An antibody Fv against a beta-lactamase-related protein

The binder covers a surface where a helix runs through a loop into a strand, on a beta-lactamase-related domain-containing protein from a Nitrospirota bacterium. Every structure and every change in binding described here is a computer prediction, with nothing measured.

The target sequence, possibly a single domain, is: MKHKLKGNYEREREVWLDGERLDPKPSQKYHNHSPDGFNWGYLGSGCAQLALAIMLKLTGEAVGYQMFKEKVIAGLPQGESFEIEFEL

The starting Fv is: VH: EVQLVQSGAEVKKPGASVKVSCKASGYTFTSNAMHWVRQAPGQGLEWMGRILLDSGNTNYAQKFQGRVTMTRDTSISTAYMELSRLRSDDTAVYYCARKYFAYWGQGTLVTVSS VL: QSVLTQPPSVSEAPRQRVTISCSGSSSNIVIGSVHWYQQLPGKAPKLLIYYNDKRAAGVSDRFSGSKSGTSASLAISGLQSEDEADYYCAATDVSLRAWVFGGGTKLTVL

Backbone model:
Amino acid sequence: MKHKLKGNYEREREVWLDGERLDPKPSQKYHNHSPDGFNWGYLGSGCAQLALAIMLKLTGEAVGYQMFKEKVIAGLPQGESFEIEFEL
Amino acid sequence: EVQLVQSGAEVKKPGASVKVSCKASGYTFTSNAMHWVRQAPGQGLEWMGRILLDSGNTNYAQKFQGRVTMTRDTSISTAYMELSRLRSDDTAVYYCARKYFAYWGQGTLVTVSS
Amino acid sequence: QSVLTQPPSVSEAPRQRVTISCSGSSSNIVIGSVHWYQQLPGKAPKLLIYYNDKRAAGVSDRFSGSKSGTSASLAISGLQSEDEADYYCAATDVSLRAWVFGGGTKLTVL
Repeated sequence: MKHKLKGNYEREREVWLDGERLDPKPSQKYHNHSPDGFNWGYLGSGCAQLALAIMLKLTGEAVGYQMFKEKVIAGLPQGESFEIEFEL
Repeated sequence: EVQLVQSGAEVKKPGASVKVSCKASGYTFTSNAMHWVRQAPGQGLEWMGRILLDSGNTNYAQKFQGRVTMTRDTSISTAYMELSRLRSDDTAVYYCARKYFAYWGQGTLVTVSS
Repeated sequence: QSVLTQPPSVSEAPRQRVTISCSGSSSNIVIGSVHWYQQLPGKAPKLLIYYNDKRAAGVSDRFSGSKSGTSASLAISGLQSEDEADYYCAATDVSLRAWVFGGGTKLTVL
């Protein structure tokens, strides 16, 4: 199943998954990698937080989020907005 | 309206360096990355790298690592690309660009000849 | 060879339709968005299509973009002589952590 992910760097790095704003708080409660919320385009805590949030939202579990960070999130254009499609 | 205005054409000898400037207007300067792309005569577009205008962090294409330096001066909304140890195959038009290359500078011709 | 592969040239008669392909991989076209640019002789590139299929402001609806699998396409209908230009695709590559351009396609309107 294809999912759409959008990041708006200029609007405080807000992220939209399948048309719905992705709230950092639920994934931070699960494991707080980044108190400041989401980021992308490098290997670090904001990117780990985003990957975790996506996996929890889409699957209900954290399984595989570090791999998703490394394969997808870290490769996004750092410091820029983006729109991508992906399948788990 | 977003505008990117680059410095003028340059003629250089092999072994020299060149520094091209790109002044931005009509846009919050530090809101995203500035990219540099070059195009040799009769050839395609080649991404050289980008600088994050808010932090100054850079990412260079591997081909240019060690020869390119990208900087910016936020007080005058200007980005710079410096290419060192020039050789004849560095002759190209150099462009700055922003936002998935939606905005381009006019290009700066750099000619490297003996 | 470029990461994104385009045919070096295409040609077609006026008022006809042409398609320009951009072939990539799972690390770029499949996961990311493809953008398309027109470059007229002596000019900077101009954005035509962004995020696969959205037309930039002021771009004619004769231009359209699509992607499927590892490939993307730019289509130009109702060809006009002013469409003669070089056309480039671009995408991010997540494994290279870089932007990549296709090698470019020269369109001739015969």

H: and L: mark the binder's heavy and light chains, each numbered sequentially rather than by an antibody scheme; residues without a prefix belong to the target. Each mutant is built on, and compared with, the best design so far, called the template.

What happens with H:S31R and H:N32Q in CDR-H1, plus H:Y100V in CDR-H3? The calculation neither favors nor disfavors this mutant. The longer glutamine keeps the asparagine's hydrogen bond to E10 and adds packing against it. The arginine only grazes the target, as the serine did, and the valine gives up the tyrosine's faint touch on E80. The template stays.

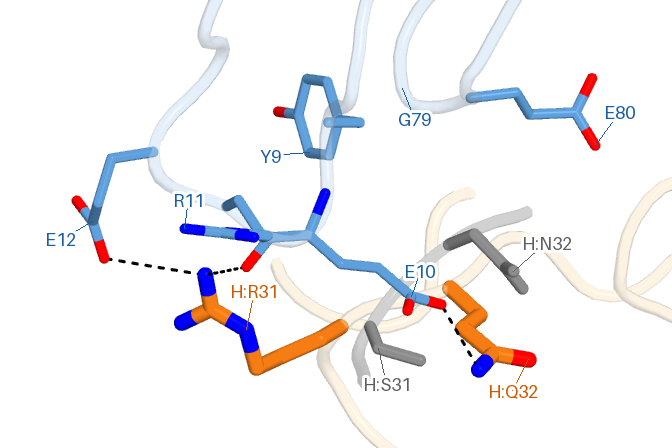
H:N32Q and H:S31R near Y9, E10 and E12, with old side chains gray, new ones orange and target residues blue. In every panel, a dashed line is a polar contact in that particular model; a bond that most other predictions lack is treated as absent in the text.

How about L:S33R in CDR-L1 with L:Y51I in CDR-L2? The pair is strongly disfavored. In the template, the serine hydrogen-bonds to the backbone of E83 and the tyrosine lies against F82 and E83. The mutant cannot be placed reliably, so we can only infer that arginine crowds the strand, that isoleucine cannot replace a flat ring, or both.

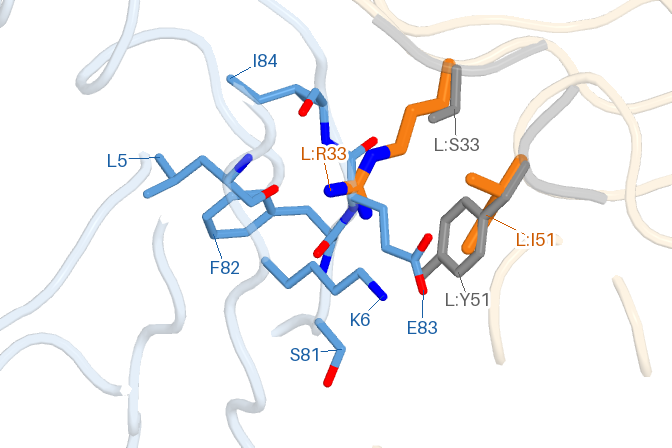
L:S33R and L:Y51I laid onto the template's pose, beside F82, E83 and I84.

Suppose we combine H:A33V, H:D54L, H:Y100N and L:Y51T? The calculation strongly disfavors the set, and its docking is uncertain. Valine adds bulk where H:A33 sits against E80, leucine cannot make the hydrogen bond from H:D54 to Y9, and threonine removes the ring on the strand. Any of these could contribute.

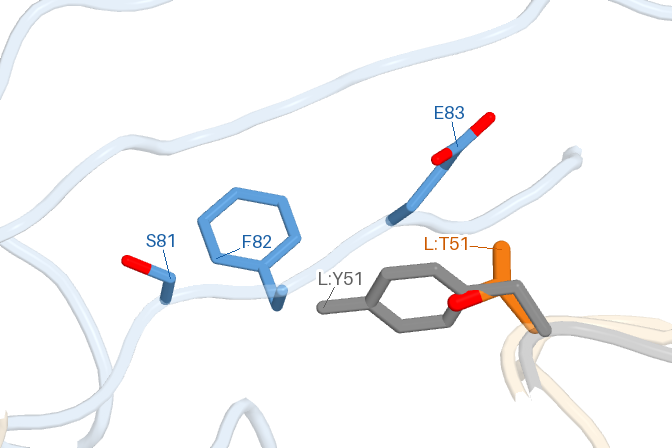
L:Y51T beside S81, F82 and E83.

What do L:V30Y, L:K54R, L:D93N and L:R97S do across the three light-chain loops? The calculation is indifferent, and the template is unchanged. L:Y30 gains a hydrogen bond to E87, and L:Y51 gains one to the S81 backbone. L:R54 keeps the lysine's salt bridge with E83 but approaches the like-charged K6. In CDR-L3, L:S97 loses the arginine's hydrogen bonds to the G41 and A74 backbones, and L:N93 drops a faint contact with G75. Gains and losses may cancel.

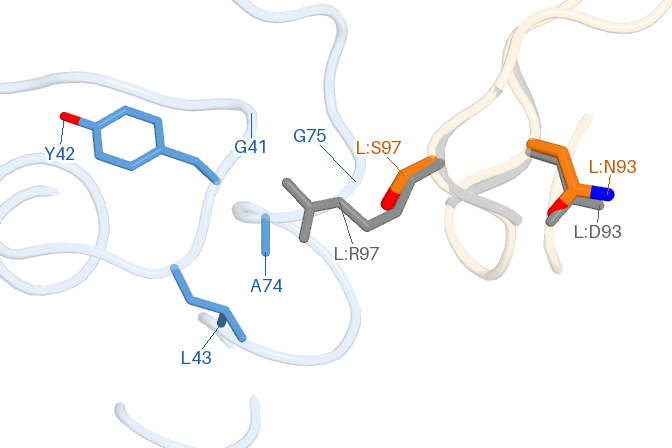
L:R97S and L:D93N near G41, L43, A74 and G75.

Where do H:Y27V, L:S33Q and L:K54H take us? To a mutant disfavored by the calculation, with no dependable binding geometry. Valine cannot hydrogen-bond to E10 as the tyrosine does, and a mostly neutral histidine is a poor salt-bridge partner for E83. Glutamine may also be too long for the serine's backbone bond.

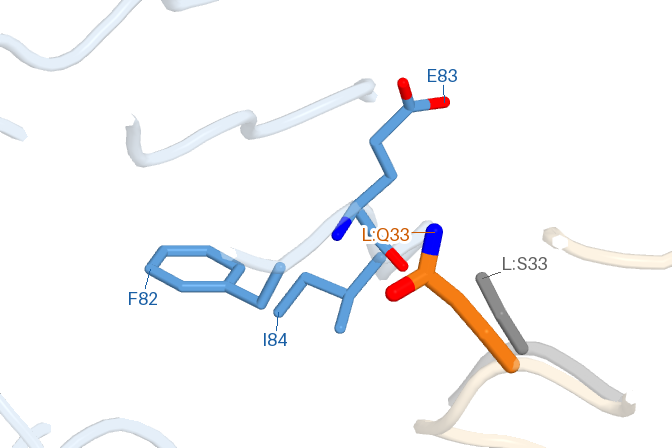
L:S33Q laid onto the template's pose, next to F82, E83 and I84.

And H:S31I with H:R50N in CDR-H2 and L:R97K? These are heavily disfavored, and the model cannot settle on a complex. The template's arginines hydrogen-bond to Q78 and to the G41 and A74 backbones, while H:S31 is marginal. Disturbing both arginines together might matter, but L:R97 has already been replaced without net cost, and the contacts do not identify a cause.

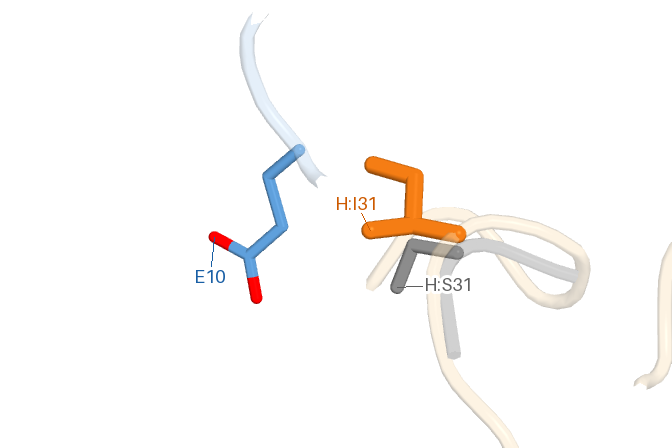
H:S31I near E10.

What should we expect from H:Y27W, H:D54W, L:Y51A and L:D93E? The mutant is disfavored by a wide margin, with an unreliable placement. The tryptophans replace hydrogen-bond partners of E10 and Y9 with bulky rings, and alanine leaves little to cover F82 and E83. L:D93 has hardly any contact to lose, so the other changes are likelier explanations.

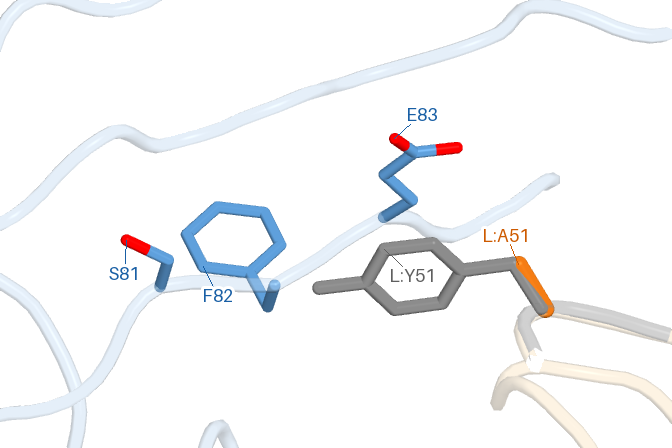
L:Y51A laid onto the template's pose, facing S81, F82 and E83.

How does the interface take L:G32E with L:Y51W? The calculation strongly disfavors them and yields no trustworthy arrangement. Tryptophan is aromatic, but may be too broad for the tyrosine's place. Glutamate puts bulk and negative charge where glycine just brushes I84, next to an already acidic strand. We cannot separate the two effects.

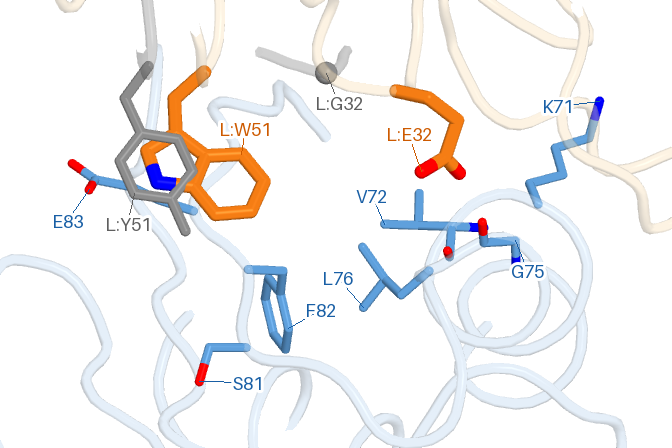
L:Y51W and L:G32E near V72, G75, F82 and E83.

What of H:R50K, L:S33D and L:V94S? Together they are sharply disfavored, and the binder's position becomes uncertain. Aspartate lacks the serine's hydroxyl donor and brings negative charge toward E83. Serine at L:94 offers less nonpolar surface to G75, and lysine may not reproduce the arginine's bond to Q78.

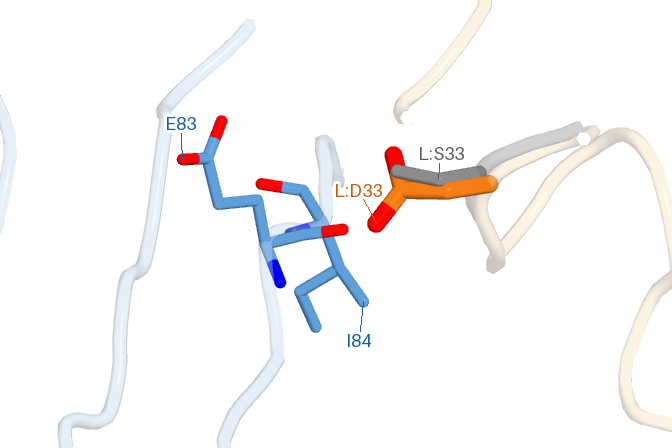
L:S33D laid onto the template's pose, beside E83 and I84.

Does anything change with H:N57A in CDR-H2 and H:Y100R? The calculation shows no real preference, so neither is kept. H:57 makes no lasting contact with either side chain. The arginine could complement E80, but here it only skims E80 and S81, much as the tyrosine skims E80. A nearby opposite charge does not guarantee a salt bridge.

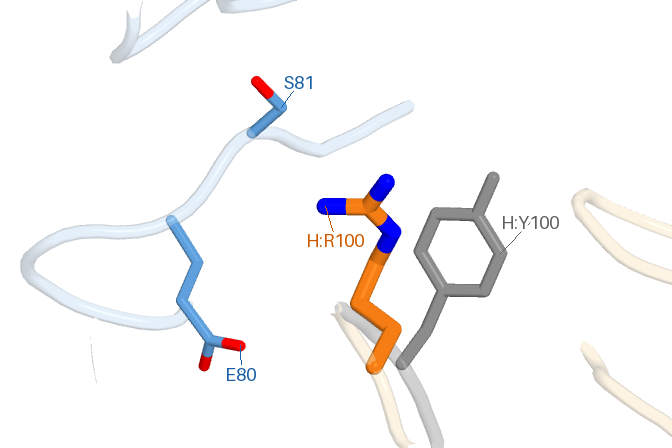
H:Y100R near E80 and S81.

What follows from H:D54P, L:V30A and L:Y51D? This mutant is strongly disfavored by the calculation, and its contacts cannot be read with confidence. Proline removes the side chain that bonds to Y9 and constrains CDR-H2, while alanine trims a marginal contact with E85. Aspartate exchanges the ring on F82 and E83 for a charge that E83 should repel.

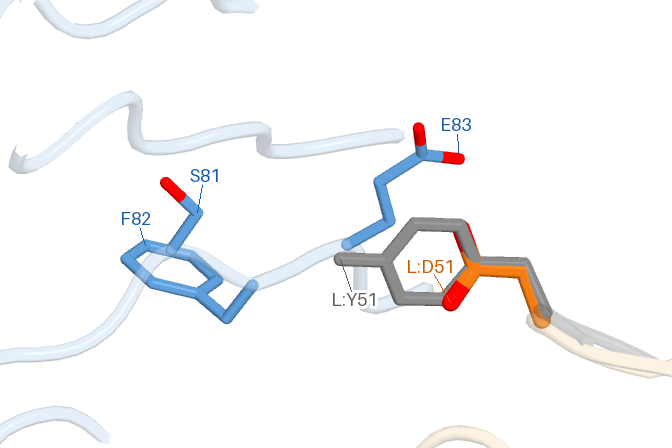
L:Y51D laid onto the template's pose, by S81, F82 and E83.

What about L:K54R paired with L:V94I? The calculation favors this mutant, which becomes the template. The arginine preserves the E83 salt bridge, though near K6, and isoleucine rests on G75 as valine did. A glycine leaves the helix surface exposed, so an extra methylene may cover it better. The contact partners scarcely change, however, and neither substitution can take sole credit.

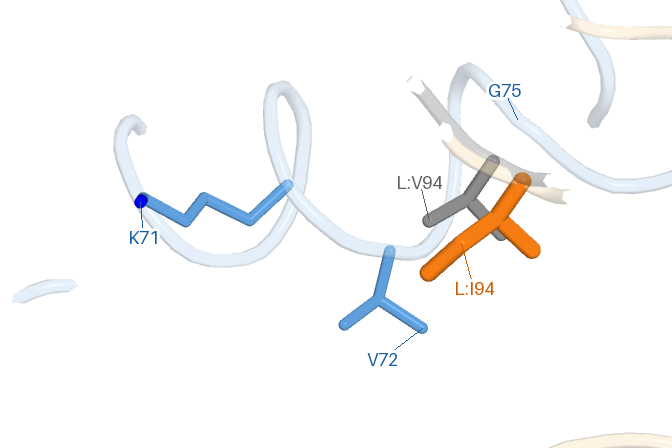
L:V94I beside K71, V72 and G75.

Now what if we make H:N32T, H:M34F, L:G32S and L:I94V? The set is favored, and all four carry forward, including the return to valine, which still covers G75. Threonine gives up the asparagine's bond and packing with E10 and only brushes G79. H:34 stays off the target, and L:S32 grazes E83 and I84 like the glycine. Meanwhile, the unchanged L:R97 gains packing on L43 and a hydrogen bond to the E70 backbone, which suggests that the Fv settles differently against the helix.

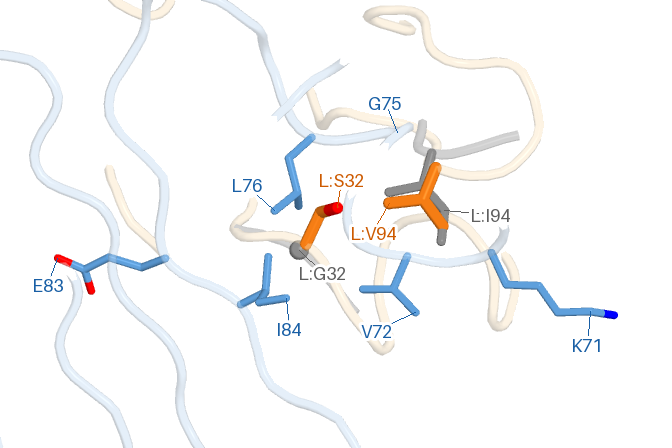
L:I94V and L:G32S near V72, G75, E83 and I84.

How do H:R50S, H:Y100R and L:V94I fare on this template? They are favored by the calculation, and all three join it. H:R100 now forms a salt bridge with E80 and hydrogen-bonds to it through its own backbone, where the tyrosine hardly made contact. Isoleucine again covers G75. The serine abandons the bond to Q78, and H:T30 stops packing on E10. The new charge pair plausibly outweighs these losses, though H:Y100R made no such bridge earlier and so seems to depend on its surroundings.

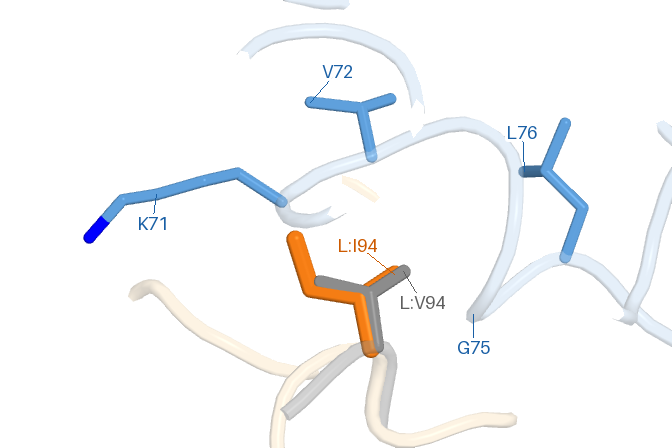
L:V94I against K71, V72, G75 and L76.

What comes of H:S31G with H:N59S in CDR-H2? The calculation rates this mutant about level with the template, which is retained. Glycine keeps only a faint touch on Y9, dropping those on E10, G79 and E80. H:59 grazes Q78 either way, and H:R100 adds packing on S81. These peripheral changes appear to matter little.

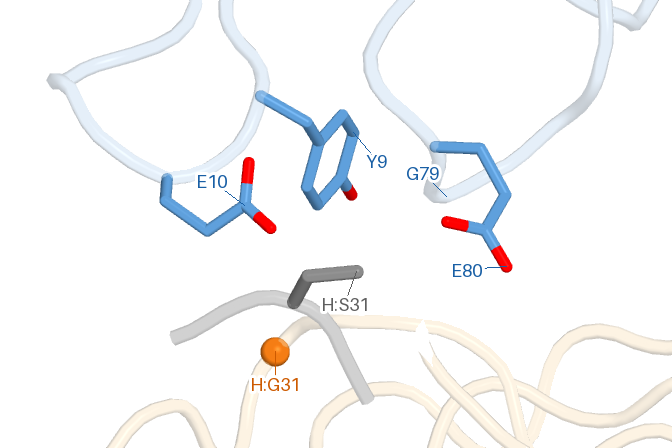
H:S31G near Y9, E10, G79 and E80.

The best design overall carries H:N32T, H:M34F, H:R50S, H:Y100R, L:G32S, L:K54R and L:V94I. It is strongly favored over the starting Fv, and its interface is predicted with confidence.

Its sequence is: VH: EVQLVQSGAEVKKPGASVKVSCKASGYTFTSTAFHWVRQAPGQGLEWMGSILLDSGNTNYAQKFQGRVTMTRDTSISTAYMELSRLRSDDTAVYYCARKRFAYWGQGTLVTVSS VL: QSVLTQPPSVSEAPRQRVTISCSGSSSNIVISSVHWYQQLPGKAPKLLIYYNDRRAAGVSDRFSGSKSGTSASLAISGLQSEDEADYYCAATDISLRAWVFGGGTKLTVL

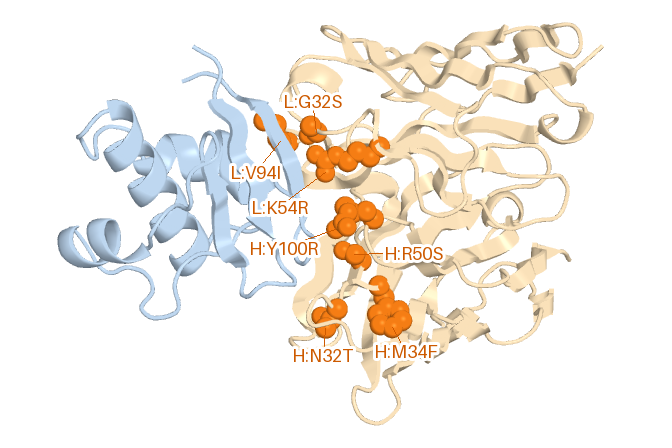
The whole final complex, with the target pale blue, the binder pale orange and side chains that differ from the start as orange spheres.

So what does this target want? The predictions favor positive side chains that reach its glutamates: H:R100 at E80, alongside the packing of H:A33 and the hydrogen bond of H:H35, and L:R54 at E83. Along the strand they favor the small hydroxyl of L:S33, the tyrosine ring of L:Y51 on F82 and E83, and L:I31, which packs on I84 and pairs backbones with E85. The helix and loop take mostly nonpolar cover, from L:I94 on G75, L:T92 and L:W99 on P77, and H:L52 on Q78 and G79. L:R97 reaches L43, A74, G75 and the E70 backbone.

The starting hydrogen bonds to Y9, E10 and Q78 are absent from the best design and appear dispensable. The predictions argue against adding bulk or negative charge beside E83, and above all against replacing L:S33 or L:Y51. Every mutant that changes either is disfavored, although each also carries other substitutions.